# Mutating a minibinder against an alphaproteobacterial hydrogenase

The binder covered a mostly helical surface of a hydrogenase from Alphaproteobacteria, where arginines and lysines surround a patch of leucine, isoleucine, methionine and proline.

Target sequence (possibly a single domain): MMLNRMTQLKERPRSKMLSRSRGHGNDAAFAAMAINARLGKSALGGWMGLPAGDFRKLMRRHFPRVKLPAGVRSKLRLPKTRSLEWDELRHLLLSHRAGRDISERFMADIVCTGCLGSDHLWEDLGLFSRAELTQLMERNFPTLALRNDRNMKWKKFLYKQLCIAEGIYVCRAPSCEVCTDYHVCFGDEG

Starting 66-residue binder: SVEQLAADVEEHRRIMSRYYGPDEIERRLAEAIREAAARGLTSDEGRLEALLEAFEDMFEALFFDN

Structure prediction before any mutation:
């Protein structure tokens, strides 16, 4: 019988974070992301893909009794050629936010950063499962999440919605849906 | 198995090296071994488990004051 030591490593801090949290709806997702980022098990850095100031606001809002990490840098970098698509994806997410919690703005930035990664979105975000990703999408961006009624992989779904919103000819991107390298340009995982 | 526990120890060491200096890691691991020995846990498995518990304490300490 094998014990999953990585699960054991995560569980003590996770349980303690949640027992001491402010009880906001995004707490479980943010806790998973914070833990997996510190383990190096996601594409996000120690600031969860946010500027340092926003990360501190997130942690103060959701986990005021949790120590902030020091010195863990994000491995993801936004290439200059993708800054427009990143901004447009961010705008898409924000236009569909539920409007109930300011942390929806943090979540939008985090999701956009995860989309720069090369794995499934839930893995790149440092969530424990795809189901957790679906739940956070439904909580934060409900009208957008409802459109994923065929249960598409989230990065592919988000890119499809962005292409629809932009008219696909997308304008500056040579790698729109008429391009055979579409997945490469969006950083889609294989 | 002893092989899996040893692999887990090395993975945890790599993770903790992001946050702790090598001297501090070795000091805490040596302490864990001494404490395990005082409890009669001197088998290879018992020593590896003690190291994993020490790493779990070190990881939790990144989030909380003890």
């Amino acid at each position: 019988m094998m014990l999953n030591r990585m699960t054991q490593l995560k569980e003590r801090p996770r349980s303690k974070m949640l027992s001491r949290s402010r009880g906001h709806g995004n707490d479980a997702a943010f806790a998973a992301m914070a833990i997996n980022a510190r383990l190096g098990k996601s594409a996000l850095g120690g600031w969860m893909g946010l500027p340092a100031g926003d990360f501190r606001k997130l942690m103060r809002r959701h986990f005021p009794r949790v120590k902030l990490p020091a010195g863990v840098r994000s491995k993801l970098r936004l290439p200059k050629t993708r800054s427009l698509e990143w901004d447009e994806l961010r705008h898409l997410l924000l236009s569909h936010r539920a409007g109930r919690d300011i942390s929806e703005r943090f979540m939008a930035d985090i999701v956009c950063t995860g989309c720069l990664g090369s794995d499934h979105l839930w893995e790149d975000l440092g969530l424990f499962s795809r189901a957790e990703l679906t739940q956070l999408m439904e909580r934060n961006f409900p009208t957008l999440a409802l459109r994923n009624d065929r249960n598409m992989k989230w990065k592919k779904f988000l890119y499809k919605q962005l292409c629809i919103a932009e008219g696909i000819y997308v304008c500056r991107a040579p790698s729109c849906e008429v391009c055979t390298d579409y997945h490469v340009c969006f950083g889609d995982e294989g | 198995s002893v092989e899996q526990l040893a692999a887990d120890v090395e993975e945890h060491r790599r993770i903790m090296s992001r946050y702790y200096g090598p001297d501090e890691i070795e000091r805490r691991l040596a302490e864990a071994i001494r404490e395990a020995a005082a409890r009669g846990l001197t088998s290879d498995e018992g020593r590896l488990e003690a190291l994993l518990e020490a790493f779990e304490d070190m990881f939790e300490a990144l989030f909380f004051d003890n």

The binder met this surface with helix 1, helix 3 and its C-terminal tail. All structures and effects on binding here came from computation, not experiment. Each mutant was made from, and compared with, the incumbent, meaning the best design up to that point.

## 1. Y19E

Y19E ranked higher and became the incumbent. Tyr19, on the binder's helix 1, had rested against target Arg38 and Val72 and hydrogen-bonded to the Arg38 backbone. Glu19 replaced those contacts with a salt bridge to Arg38, suggesting that pairing with this exposed charge was worth more than covering it with a ring.

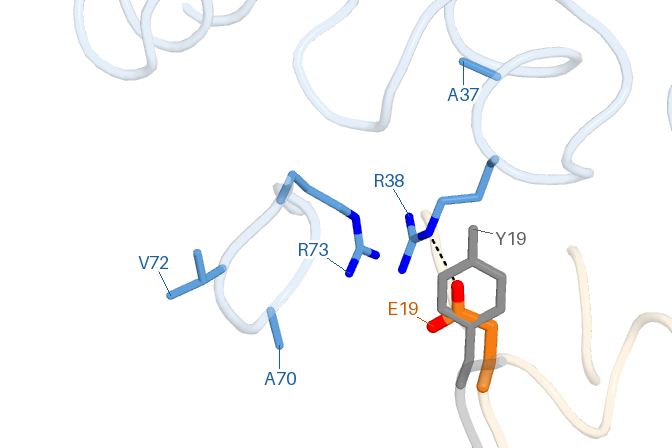
Y19E near target Arg38 and Val72, with the old side chain gray, the new one orange and target residues blue. These views use one predicted model apiece and draw its polar contacts as dashes; only those that persist from model to model count as bonds in the text.

## 2. E19K, E56Q, F59Q

Together, E19K, E56Q and F59Q ranked far lower. The mutant could not be placed reliably, leaving only the old contacts to reason from. Binder Glu19 and Glu56 had paired with target Arg38 and Arg5, while Phe59 had sat among target Leu9, Pro13, Ile35, Arg38 and Leu39. A reversed charge and a polar group in that greasy patch were both plausible causes.

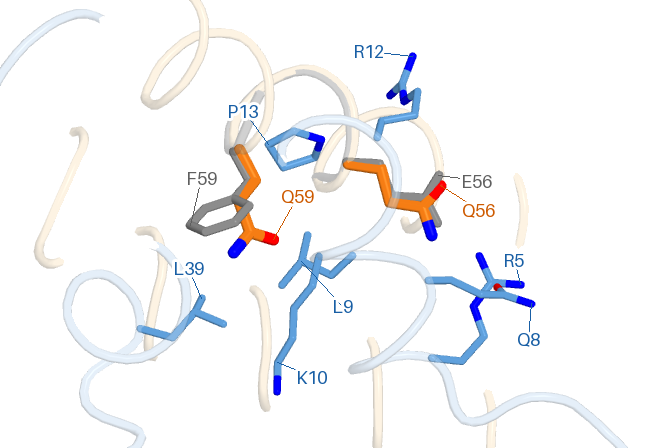
F59Q and E56Q near target Arg5, Leu9 and Leu39, with the mutant laid onto the earlier design's pose.

## 3. R18F, D57Y, F64Y

R18F, D57Y and F64Y were expected to hurt badly, and the binding mode became uncertain. Binder Arg18 had only grazed the target, but Asp57 had formed a salt bridge with target Arg12 that tyrosine cannot make. Binder Phe64 had lain against target Pro13, Lys16, Met17 and Val66, where an added hydroxyl may have fitted poorly.

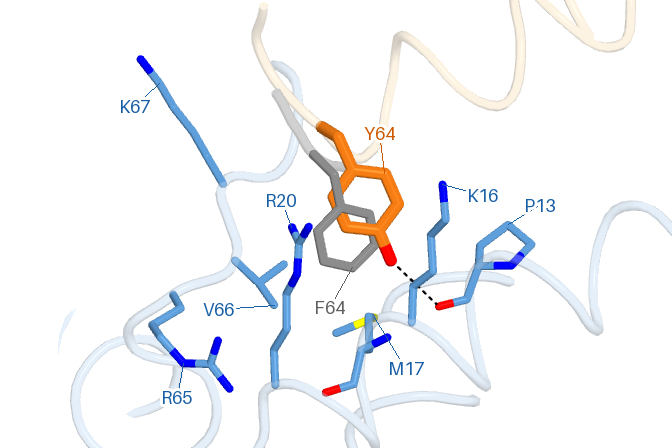
F64Y beside target Pro13, Lys16, Met17 and Val66.

## 4. D8Q, F59L, D65E

The combination of D8Q, F59L and D65E was predicted to destabilize the complex severely. No dependable arrangement emerged. Binder Asp8 had touched target Arg5, and Asp65 had paired with target Lys67. Leucine at binder position 59 stayed hydrophobic but may have been too small to replace the ring, though the other mutations could also have contributed.

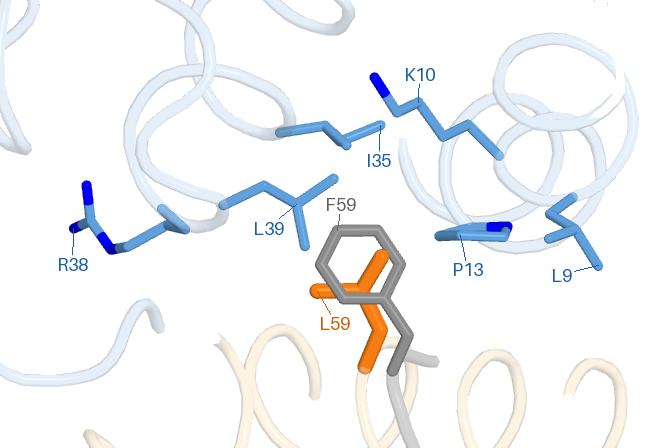
F59L among target Leu9, Pro13, Ile35 and Leu39.

## 5. D8Y, L52F, E60I

With D8Y, L52F and E60I, the design ranked far lower and lacked a trustworthy docked structure. Binder Asp8 and Leu52 had both bordered target Arg5, so rings there may have crowded it. Isoleucine also could not maintain the salt bridges from binder Glu60 to target Arg12 and Lys16.

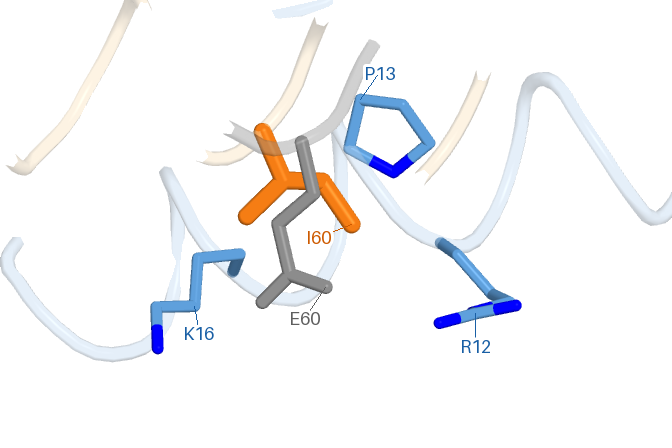
E60I beside target Arg12, Pro13 and Lys16.

## 6. E56D, F59I, L62A

A large destabilization was predicted for E56D, F59I and L62A, with the binder's position unresolved. Every mutation shrank a contacting side chain: binder Glu56 had reached target Arg5 and Leu9, Phe59 had covered the hydrophobic patch, and Leu62 had leaned on target Arg38. Preserving charge or nonpolar character apparently could not make up for the altered shapes.

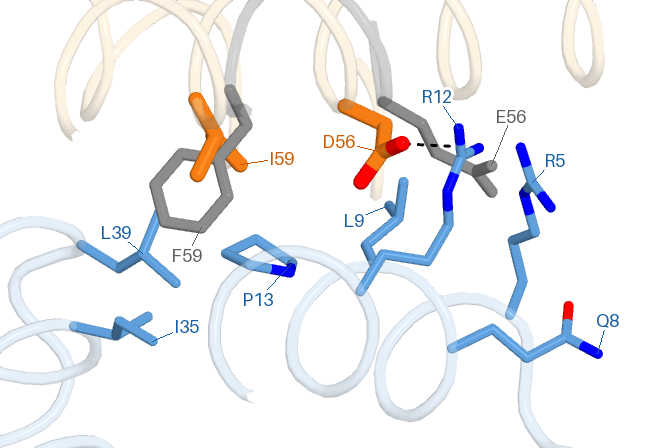
F59I and E56D near target Arg5, Leu9, Ile35 and Leu39.

## 7. E19L, L52M, L62H

E19L, L52M and L62H ranked far below the incumbent. Without a credible model of the complex, the cause remained open. Binder Leu52 had touched target Arg5, while Glu19 and Leu62 had both engaged target Arg38. Removing the acid and changing its hydrophobic partner at once may have left Arg38 poorly accommodated.

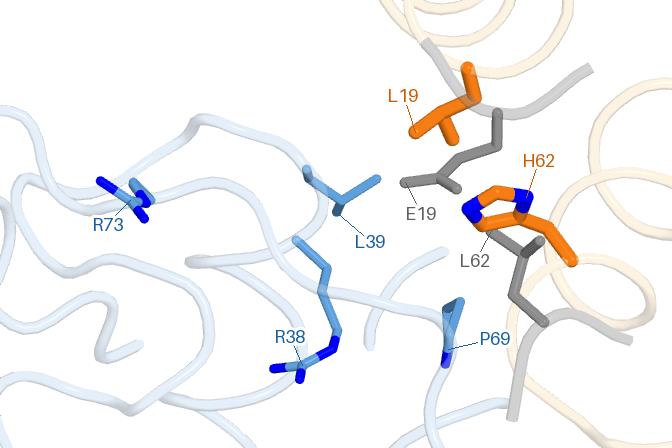
L62H and E19L near target Arg38 and Leu39.

## 8. E49F

E49F alone was expected to hurt greatly, and the binder no longer docked convincingly. Glu49, on its helix 3, had formed a salt bridge with target Arg5. The lost charge, the bulky ring or both could have been responsible.

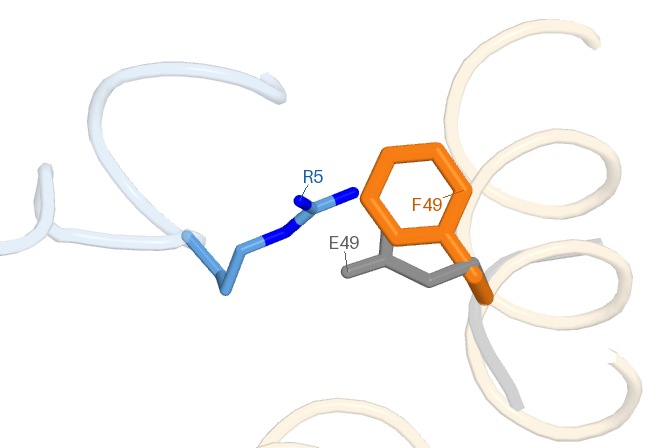
E49F beside target Arg5, with the mutant laid onto the earlier design's pose.

## 9. R18T, E53R, E56Q

R18T, E53R and E56Q left the ranking about level, so the incumbent stayed. Binder positions 18 and 53 went from marginal contact to nothing persistent. Gln56 lost the salt bridge to target Arg5 but still lay against target Leu9. That tolerance made E56Q a less likely culprit in mutant 2.

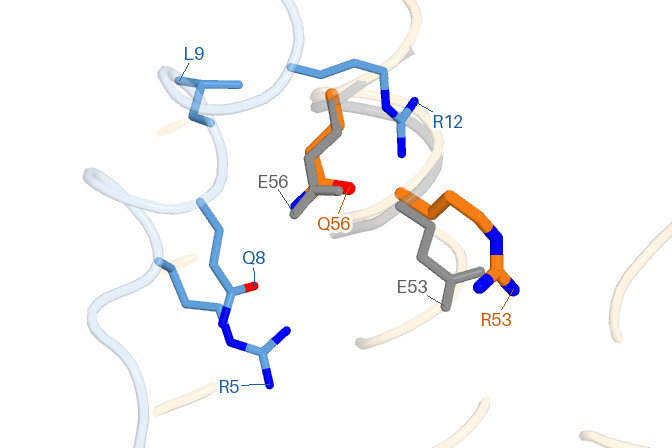
E56Q and E53R near target Arg5, Leu9 and Arg12.

## 10. L29E, E53D, N66D

L29E, E53D and N66D were predicted to stabilize the complex, and all were carried forward. Binder position 29, on helix 2, made no lasting target contact before or after. Asp53 paired with target Arg5, whereas Glu53 had only skimmed target Arg12. At the binder's tail, Asp66 replaced an unengaged asparagine and formed salt bridges with target Lys16 and Arg20.

The new pairings probably helped, though none was tested alone. Binder Glu49 lost its bridge to Arg5 here, so losing that bridge could not fully explain mutant 8.

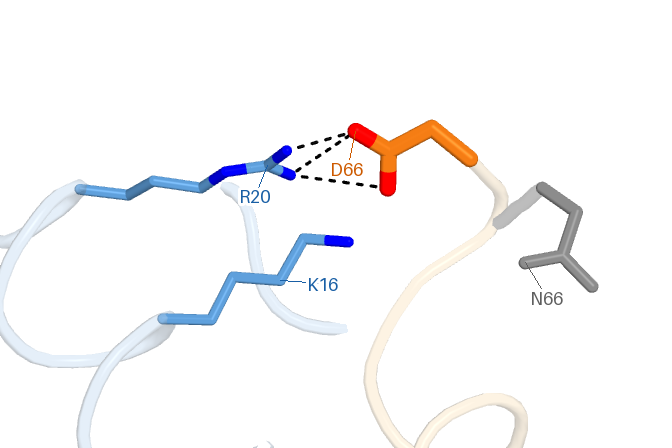
N66D beside target Lys16 and Arg20.

## 11. D8E, H12I, L52A

The mutant carrying D8E, H12I and L52A ranked higher and took over as incumbent. Binder Asp8 had simply touched target Arg5, whereas the longer Glu8 hydrogen-bonded to its backbone and reached target Asn4. Binder Ile12 kept histidine's contacts with target Arg5, Met6 and Leu9, offering a more nonpolar surface. Ala52 still touched Arg5, binder Leu5 joined it, and the Glu49 salt bridge returned. A better fit around Arg5 was a plausible shared explanation.

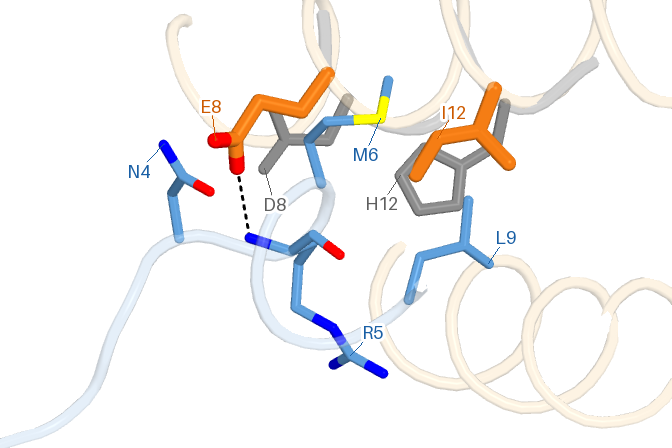
H12I and D8E near target Asn4, Arg5, Met6 and Leu9.

## 12. D53Q, E60S, L62M

D53Q, E60S and L62M were expected to hurt. Binder Gln53 gave up the salt bridge to target Arg5, and Ser60 lost those to target Arg12 and Lys16. Met62 retained leucine's contact with target Arg38, making the missing acids the likelier cause.

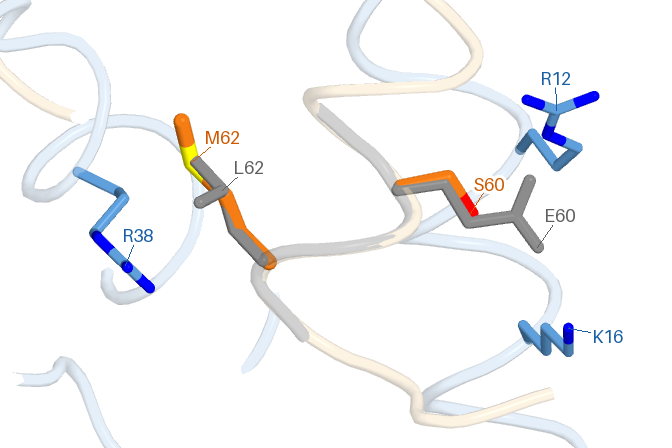
E60S and L62M near target Arg12, Lys16 and Arg38.

## 13. E56K

E56K made essentially no difference to the ranking and was not kept. Binder Lys56 preserved contact with target Gln8 and Leu9 and added a hydrogen bond to Gln8, while both position 56 and Asp53 lost their bridges to target Arg5. As with glutamine, a long side chain seemed to matter more here than a negative charge.

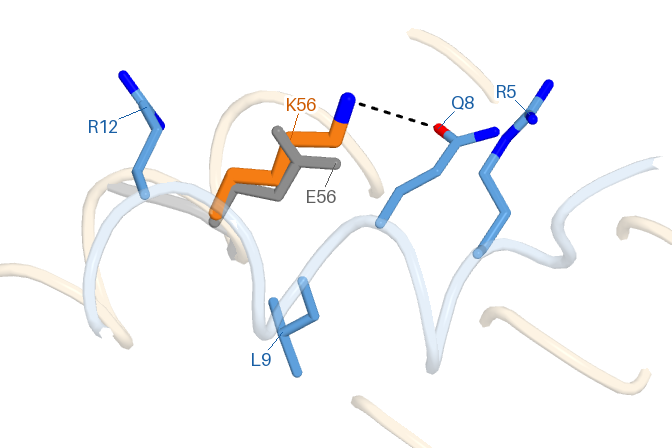
E56K among target Arg5, Gln8, Leu9 and Arg12.

## 14. E49S, A52L, E56D

The ranking fell steeply with E49S, A52L and E56D. Binder Ser49 lost its hold on target Arg5, although Leu52 still touched that residue as alanine had. Asp56 lost its Arg5 bridge and only brushed target Leu9 and Arg12. This fitted a need for length at position 56, but the loss at position 49 may have mattered too.

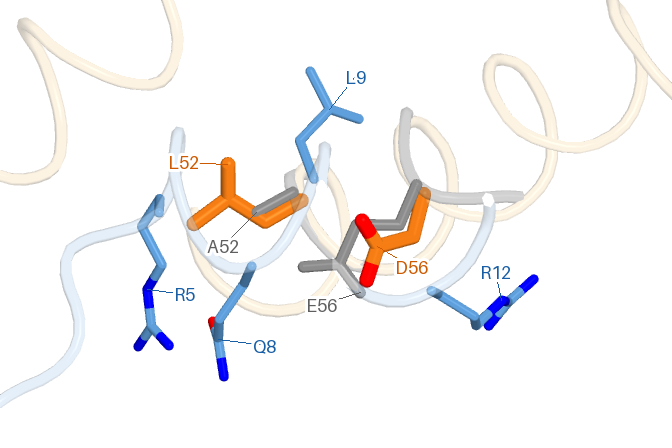
E56D and A52L near target Arg5, Gln8 and Leu9.

## 15. D57Y, L62D, D66E

D57Y, L62D and D66E were predicted to destabilize the complex sharply. Binder Tyr57 lost the bridge to target Arg12, while Glu66 kept those to target Lys16 and Arg20. Asp62 exchanged leucine's nonpolar contact with target Arg38 for a salt bridge and a backbone hydrogen bond, but binder Glu19 lost its own bridge to Arg38. The new acid may therefore have merely displaced an existing partner.

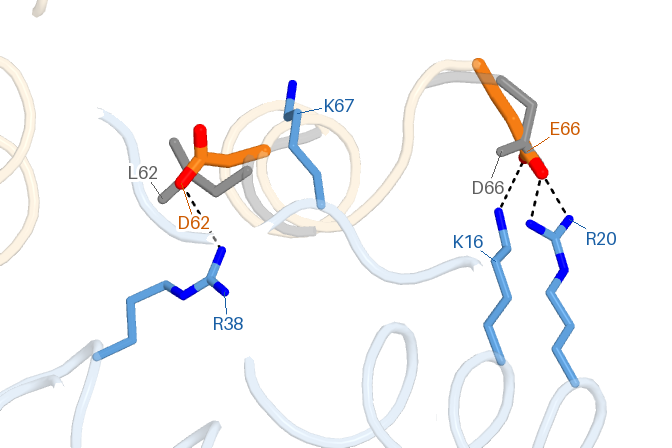
D66E and L62D near target Lys16, Arg20 and Arg38.

## 16. E8Q, E49Q, D66E

E8Q, E49Q and D66E ranked lower. Binder Gln8 kept the hydrogen bond to the backbone of target Arg5, and Glu66 kept the tail's salt bridges, but Gln49 offered Arg5 only a hydrogen bond in place of a charge pair. Binder Phe59 also lost contact with target Ile35 and Arg38. Reduced negative charge and a looser hydrophobic fit could both have contributed.

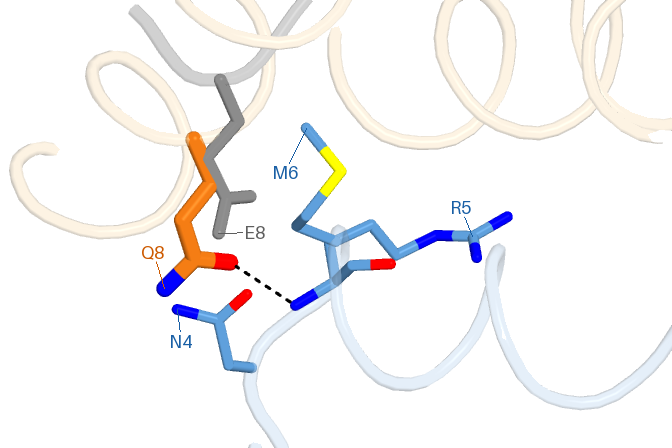
E8Q beside target Asn4, Arg5 and Met6.

## What this target wants from a binder

Mutant 11 was the best overall, ranking far above the start with a confidently predicted interface. It carried D8E, H12I, Y19E, L29E, L52A, E53D and N66D.

Final sequence: SVEQLAAEVEEIRRIMSREYGPDEIERREAEAIREAAARGLTSDEGRLEALADAFEDMFEALFFDD

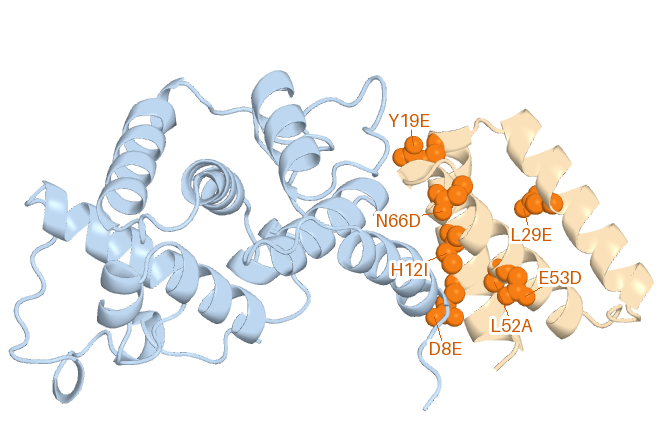
The final complex, with the target pale blue, the binder pale orange and side chains that differ from the start as orange spheres.

The predictions favored a hydrophobic center ringed by acids. Binder Phe59, Phe63 and Phe64 covered the patch running from target Leu9 and Pro13 to Met17, Ile35, Leu39 and Val66, supported by binder Ile12 and Ile15. Every mutant replacing Phe59 ranked far lower, although each carried other mutations. Phe63, whose backbone also hydrogen-bonded to target Lys67, was never varied.

Around that center, the favored design paired binder Glu19 with target Arg38, Glu49 and Asp53 with Arg5, Asp57 and Glu60 with Arg12, Glu60 and Asp66 with Lys16, Asp66 with Arg20, Asp65 with Lys67, and Glu11 with Lys41. Only Glu19's benefit was isolated. Binder position 56 appeared to need length more than charge, alanine sufficed at 52, and leucine suited 62.

The predictions argued against a bulky ring at binder position 49 and, less directly, against tyrosine at 57, shortening position 56, stripping the acids at 19 or 60, and adding an acid at 62 to compete for target Arg38.